The target was a toxin from Alphaproteobacteria, possibly a single domain of it.

Target sequence: MRRLDFARAALADLDAIYRHSLTEFGEAQADHYAGMIDAAFQLLAEFPEAGVLVPDRVDGLRRRNVGAHAILYQALTNRVRIVRLLHQRMDPNRHL

Starting nanobody, numbered sequentially rather than by an antibody scheme: QVQLQESGGGLVQAGGSLRLSCAASGRTFSIGAFGWFRQAPGKEREFVAAIYVKISIANYADSVKGRFTISRDNAKNTVYLQMNSLKPEDTAVYYCAASRRIFIGGNYDYWGQGTQVTVSS

Here is the predicted structure of the unmutated complex.
């Protein structure tokens, strides 16, 4: 199981997702959604190649969907680096 | 209001270990993240580690990765910093901090008074 590491932009994305969920659906639903995302992070720490490679990149960026969002990450030697969380309809190449 | 109290500092030989604790009291349900910071004499305060309440993740400064571990006891509102393989350059006052937001890039809202860690060679 590899260590998780988070880019600053990914933490900002997580904060924005949680705050949006809280405003629109209340604390119970926001906490449930945060738990889904956390479980997806733990899955990636255990299975770093579970996400698919993002096309047209040389940096090994991978994508794994959770709920309405995509986790963009890199499977590195001793860690999984979470780079961004974008809404599923966003093009990673235009928002990185 | 949130109050933070650090404990566990002291003198230790290089290569040794210490475990710092940070007890939170007051309106602790509002805390989204905890952090550890340190300040050596004549240096700026620097980030050490962070842990997030709503998401089971931890971040570390590069200088402490693999040696330090941040953890949290949900039942006790207590955050720990396990410091292994200590070096003289780890000598500093260590501060616990807490934020009402879940991300790191913002300012922390609450700070403890600090606990001294001294690592002798």
């Amino acid at each position: 199981m590899r260590r998780l590491d988070f880019a600053r932009a990914a933490l900002a994305d997580l904060d924005a997702i949680y705050r949006h969920s809280l405003t629109e659906f209340g604390e119970a639903q926001a906490d449930h959604y945060a738990g889904m995302i956390d479980a997806a992070f733990q899955l990636l720490a255990e299975f770093p190649e579970a996400g698919v490679l993002v096309p047209d990149r040389v940096d090994g960026l991978r994508r794994r969907n959770v709920g309405a969002h995509a986790i963009l990450y890199q499977a590195l030697t001793n860690r999984v680096r979470i780079v961004r969380l974008l809404h599923q309809r966003m093009d990673p190449n235009r928002h990185l | 209001q949130v109050q933070l109290q650090e404990s566990g500092g002291g003198l230790v030989q290089a290569g040794g270990s210490l475990r710092l604790s940070c007890a939170a009291s007051g309106r602790t349900f509002s805390i989204g993240a905890f952090g550890w910071f340190r300040q050596a004499p004549g240096k700026e305060r620097e980030f050490v580690a962070a842990i997030y309440v709503k998401i089971s993740i931890a971040n570390y400064a590069d200088s402490v990765k693999g040696r330090f571990t941040i953890s949290r006891d949900n039942a006790k509102n207590t955050v720990y910093l396990q410091m292994n393989s200590l070096k003289p350059e780890d000598t500093a006052v260590y501060y616990c901090a807490a934020s009402r937001r879940i991300f790191i890039g913002g300012n922390y809202d609450y700070w403890g008074q600090g606990t001294q860690v001294t690592v002798s060679s």

All structures were computed models of the binder with its target, and all outcomes were predictions drawn from them, not measurements.

The first design carried I57->G in the binder's CDR2 and ranked worse than the start. Neither nanobody could be placed reliably on the target, so there were no contacts to explain the drop. Glycine removed a hydrophobic side chain and would have loosened the loop, but whether either mattered was unclear. I57 was retained.

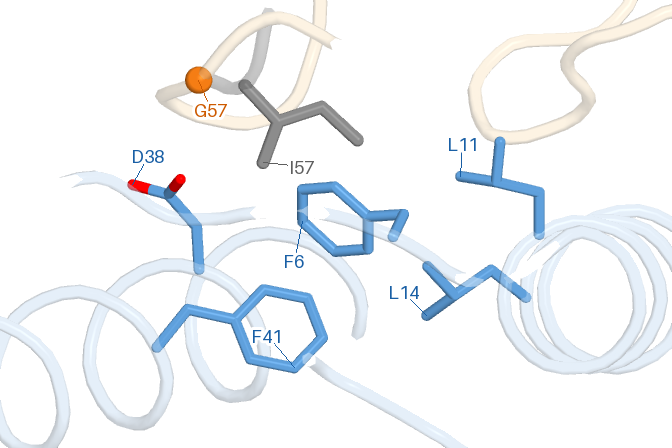
I57->G, with the old side chain in gray, the new residue in orange and target residues F6, L11, L14, D38 and F41 in blue. Dashes in these pictures mark polar contacts in a single prediction; the text follows the consensus of the predictions, so the two can differ.

In CDR3, the predicted effect of I104->W was negative. The edit exchanged a branched aliphatic side chain for a much larger indole, and the binder's position on the target remained uncertain, leaving no structural explanation. The starting sequence was still the best design so far.

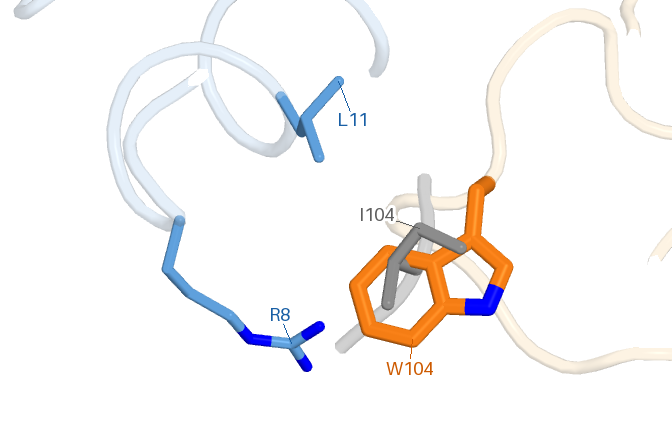
The binder's I104->W edit with target residues R8 and L11.

Y52->W, in CDR2, was predicted to be harmless, ranking about level with the start. One aromatic ring gave way to a larger one, with no dependable binding mode before or after, and the edit was not carried forward.

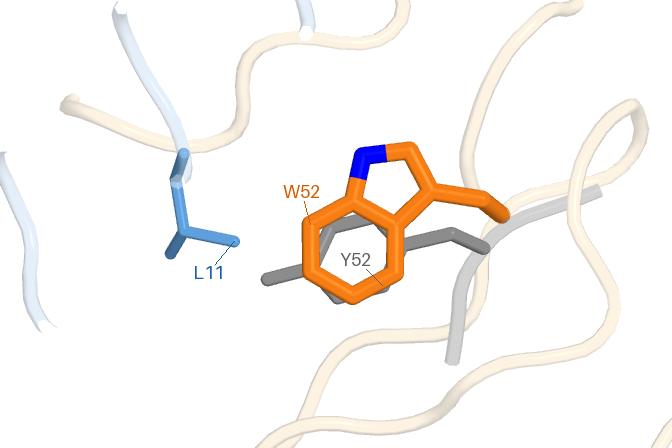
Y52->W beside the target's L11.

S56->N, in the same loop, left the ranking essentially unchanged. Asparagine kept the position polar while lengthening it, but the complex stayed too poorly defined to compare the hydrogen bonding of the two residues. Serine remained.

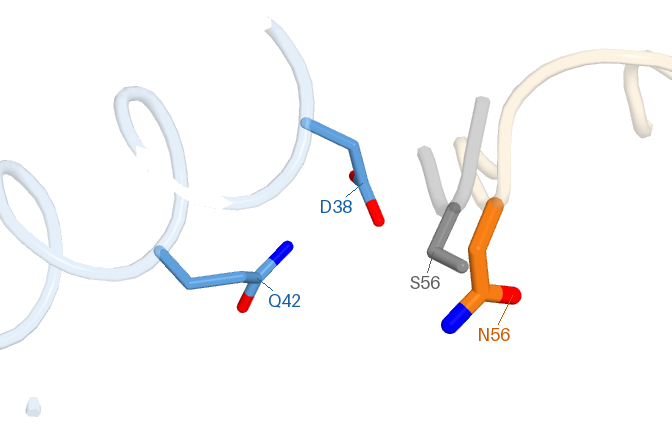
S56->N with D38 and Q42 of the target.

The CDR2 edit I55->F was expected to enhance affinity. Where the isoleucine design had no settled position, this one docked in a defined way, with F55 lying against the target's helical residues L14, Y18, A34 and I37. These offered a largely hydrophobic surface, and a broad, flat ring plausibly covered it better than a branched aliphatic group could. The F55 variant became the best design so far.

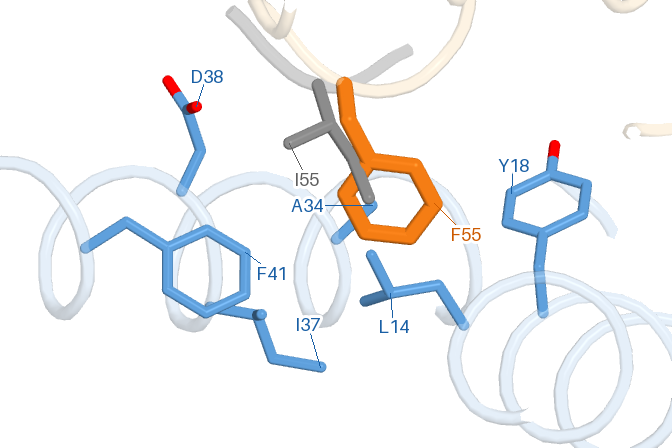
I55->F among target residues L14, Y18, A34, I37, D38 and F41.

Made on that background, F55->L ranked far worse. The phenyl ring had rested on the target's L14, Y18, A34 and I37, whereas with leucine the binder no longer had a trustworthy placement. Leucine and the original isoleucine were both hydrophobic, so the patch seemed to need something more, probably the size or shape of the ring. F55 stayed.

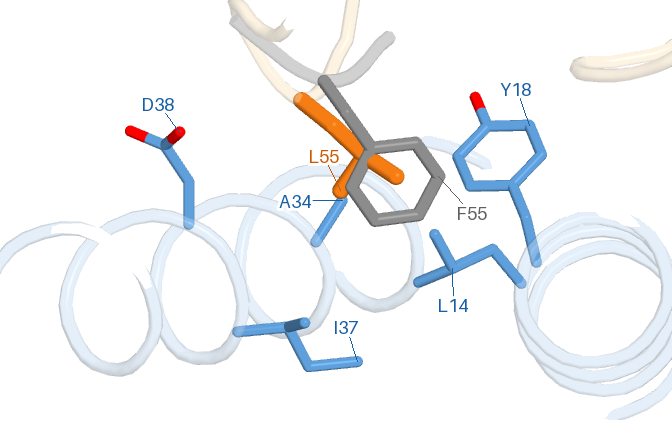
F55->L with the target's L14, Y18, A34, I37 and D38.

The calculation disfavored I57->L. In the best design so far, I57 leaned on two target aromatics, F6 from a strand and F41 from a helix, and after the edit the docking became uncertain. The two isomers had much the same volume, which pointed to shape as a possible cause, although there were no reliable leucine contacts to confirm it. The edit was dropped.

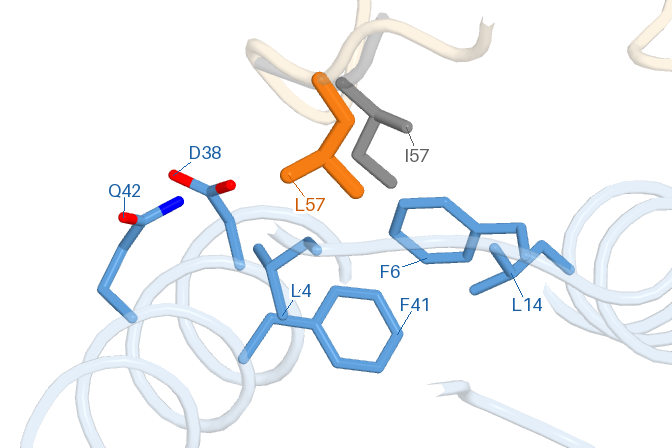
I57->L with target residues L4, F6, L14, D38, F41 and Q42.

A58->T, one residue further along CDR2, was predicted to be helpful. The alanine had only grazed the target's F6, and the threonine made no consistent contact with the target, so the local contacts did not explain the gain. Elsewhere, the binder's F55 came against the target's D38, and R101 in CDR3 met the target's D15. Threonine's preference for an extended backbone may have steadied this segment and helped indirectly. T58 joined F55 in the best design so far.

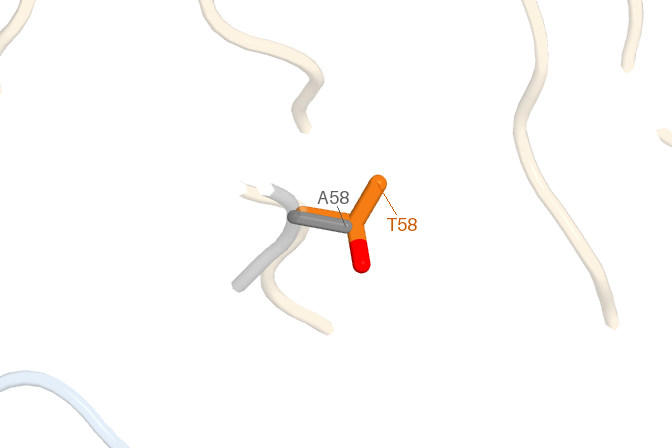
A58->T, with no target residue near enough to be drawn.

With F55 and T58 in place, I57->G ranked far better. The isoleucine had been resting on the target's F6, while glycine only brushed L4 and F6. Its neighbors, however, gained contacts: the binder's Y52 reached the target's F6, F55 extended to the target's F41, and S56 formed a hydrogen bond with the target's Q42. In exchange, a salt bridge from the binder's K54 to the target's E27 disappeared, as did a contact between the binder's F103 and the target's L11.

The likely reading was that the side chain at 57 had acted as a spacer, and that removing it let the rest of CDR2 settle against the target. The same edit had been disfavored in the starting nanobody, so making room apparently paid only once the loop had a defined site to settle into. Whether that required F55, T58 or both was not separated. G57 was carried forward with them.

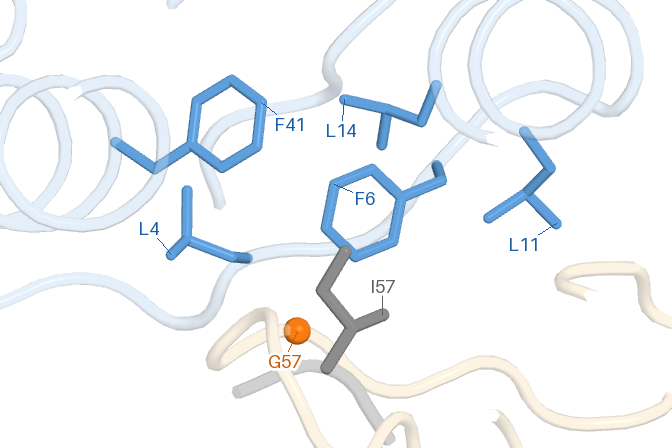
I57->G with L4, F6, L11, L14 and F41 of the target.

N59->S, at the end of CDR2, was expected to reduce affinity sharply. The asparagine had made a hydrogen bond to the backbone of the target's F6, whereas serine made only glancing contact with F6 and L11. The binder's Y52 also lost F6, and a main-chain hydrogen bond that had by then formed between the binder's T58 and the target's L4 was broken. The framework residue K65 moved away from the target's R79, but any relief from separating those positive charges did not compensate. Serine was probably too short to reach the target strand and hold the adjoining segment along it. N59 was kept.

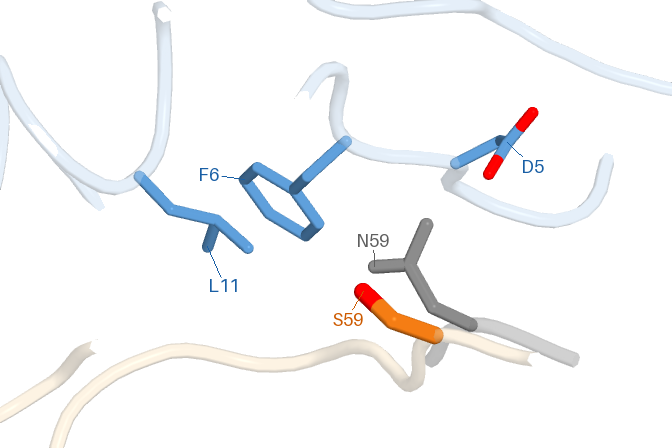
N59->S with target residues D5, F6 and L11.

The predicted effect of G57->V was strongly negative. Valine made more direct contact than glycine had, pressing against the target's F6 and F41, but the binder shifted on the target. Its Y52 came off F6, and the hydrogen bonds from T58 and N59 to the backbone of the target's L4 and F6 were lost. This supported the spacer interpretation, since a hydrophobic contact at 57 seemed to come at the expense of a close fit to the strand. Glycine remained in the best design so far.

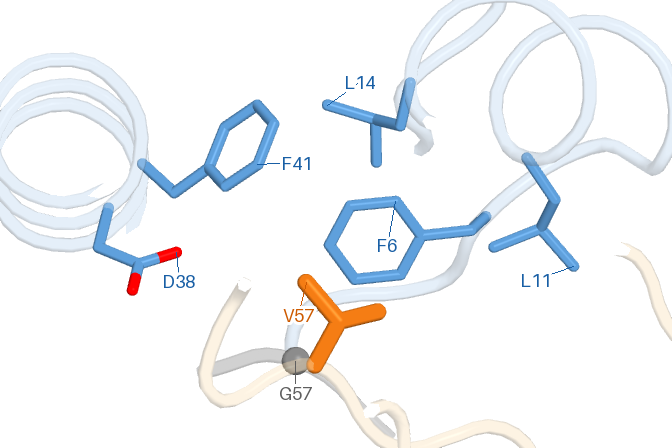
G57->V, with the old binder superimposed on the new pose and the target's F6, L11, L14, D38 and F41 drawn.

N59->W was heavily disfavored by the calculation. In place of a complex with the asparagine bonded to the backbone of the target's F6, there was no credible docking at all. The indole was presumably too bulky and could not reproduce the geometry of the amide. With both a smaller and a larger residue ranking far lower, asparagine appeared to offer a suitable combination of reach and polarity, and it stayed.

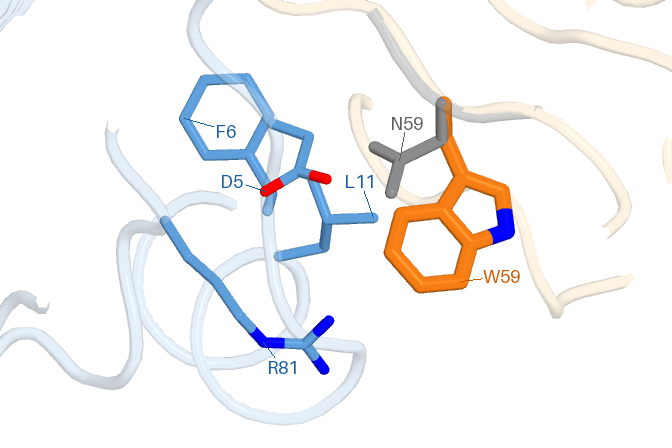
N59->W, with the variant laid onto the earlier design's pose beside target residues D5, F6, L11 and R81.

F55->G was predicted to be very harmful. In the best design so far, the ring spanned the target's L14, A34, I37, D38 and F41, and without it the binder had no well-defined position. That was consistent with F55 serving as a hydrophobic anchor, though added flexibility from another glycine in CDR2 could also have contributed. The edit was discarded.

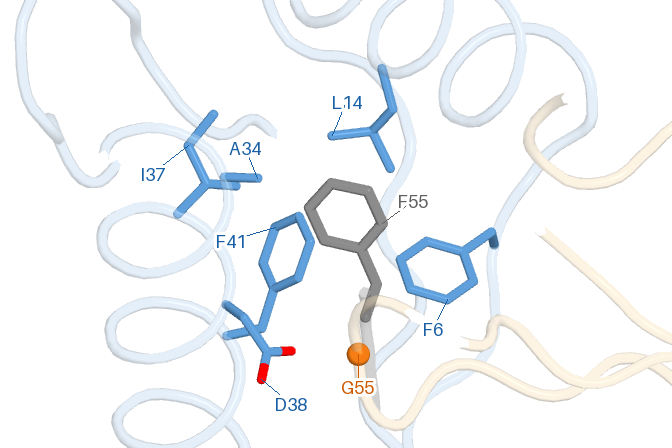
F55->G, overlaid on the earlier design's pose, with the target's F6, L14, A34, I37, D38 and F41.

The design with F55->V ranked far worse than the best design so far. The ring's contacts with the target helices gave way to an unresolved binding mode. Valine preserved some hydrophobic character but was probably too short to span the surface from the target's A34 to F41, so phenylalanine was retained.

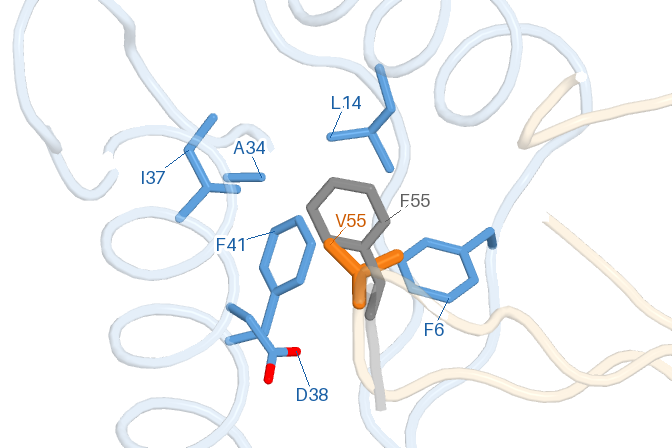
F55->V, placed on the earlier design's pose, among target residues F6, L14, A34, I37, D38 and F41.

F55->L, this time alongside G57 and T58, was expected to reduce affinity greatly. Once again, replacing the ring on the helical patch left the binder without a reliable placement, and the edit was not kept. The improved loop had evidently not made phenylalanine dispensable. Leucine had now fallen short in two backgrounds, strengthening the inference that the site preferred a large, flat side chain.

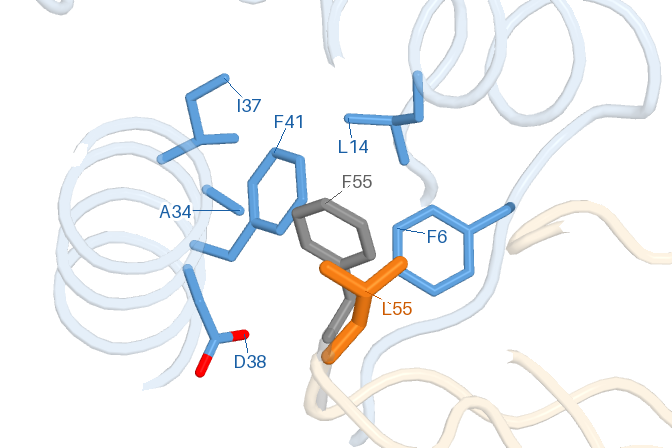
F55->L, superimposed on the earlier design's pose, with F6, L14, A34, I37, D38 and F41 of the target.

In CDR3, R101->Y had a large negative predicted effect. The arginine had formed a salt bridge with the target's D15 while lying against the target's R19, despite their like charges. Tyrosine kept the R19 contact and removed that repulsion, and the binder's K65 also ceased to sit near the target's R79, but the salt bridge was gone. Pairing with D15 therefore seemed to be worth more than avoiding the nearby positive charges. R101 stayed.

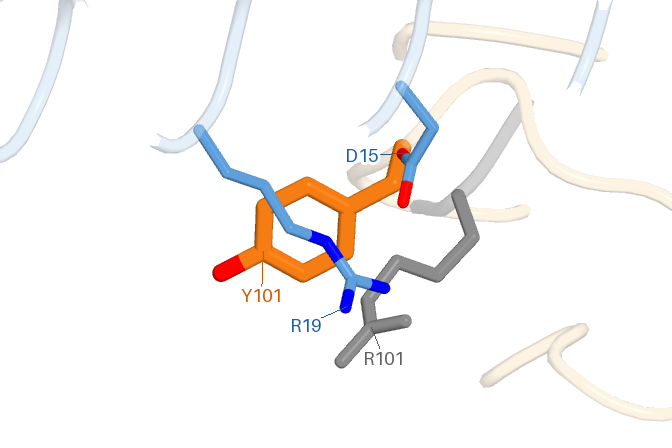
R101->Y with the target's D15 and R19.

The best design overall combined I55->F, I57->G and A58->T, all in CDR2. It ranked far better than the starting nanobody, and its interface was predicted with confidence.

Final sequence: QVQLQESGGGLVQAGGSLRLSCAASGRTFSIGAFGWFRQAPGKEREFVAAIYVKFSGTNYADSVKGRFTISRDNAKNTVYLQMNSLKPEDTAVYYCAASRRIFIGGNYDYWGQGTQVTVSS

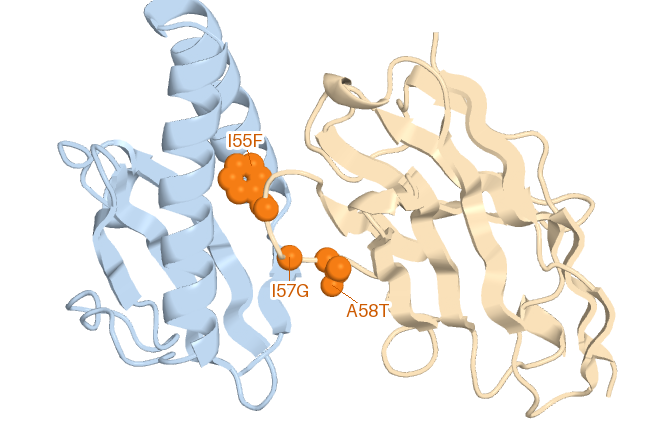
The whole final complex, with the target in pale blue, the binder in pale orange and the residues changed by I55->F, I57->G and A58->T as orange spheres.

Taken together, the predictions favored a binder whose CDR2 engaged both the target's helices and its adjacent strand. On the helices, they called for phenylalanine at binder position 55, covering the target's L14, A34, I37, D38 and F41. Along the strand, they favored asparagine at 59, bonded to the backbone of the target's F6, and threonine at 58, whose main chain paired with the target's L4. With F55 and T58 present, position 57 did best as glycine, apparently because it left room for both sets of contacts. In CDR3, arginine was preferred at 101, opposite the target's D15.

Other binder residues supported this core in the model. Y52 lay against the target's F6 and L11, K54 rested on Y18 and paired with D31, S56 hydrogen-bonded to D38 and Q42, and the framework's Y60 bonded to R3. From CDR3, the backbone of I102 bonded to the target's D15, and I104 contacted R8 and L11. Preferences at these positions were less certain, since they were either never edited or edited only before a binding mode had emerged.

The calculations argued against glycine or aliphatic residues at 55, branched hydrophobic side chains at 57 in the anchored loop, a shorter or much bulkier residue at 59, loss of the salt bridge at 101 and, more tentatively, tryptophan at 104. They favored an aromatic anchor on the helices, unobstructed hydrogen bonding to the strand and a positive charge facing the target's D15.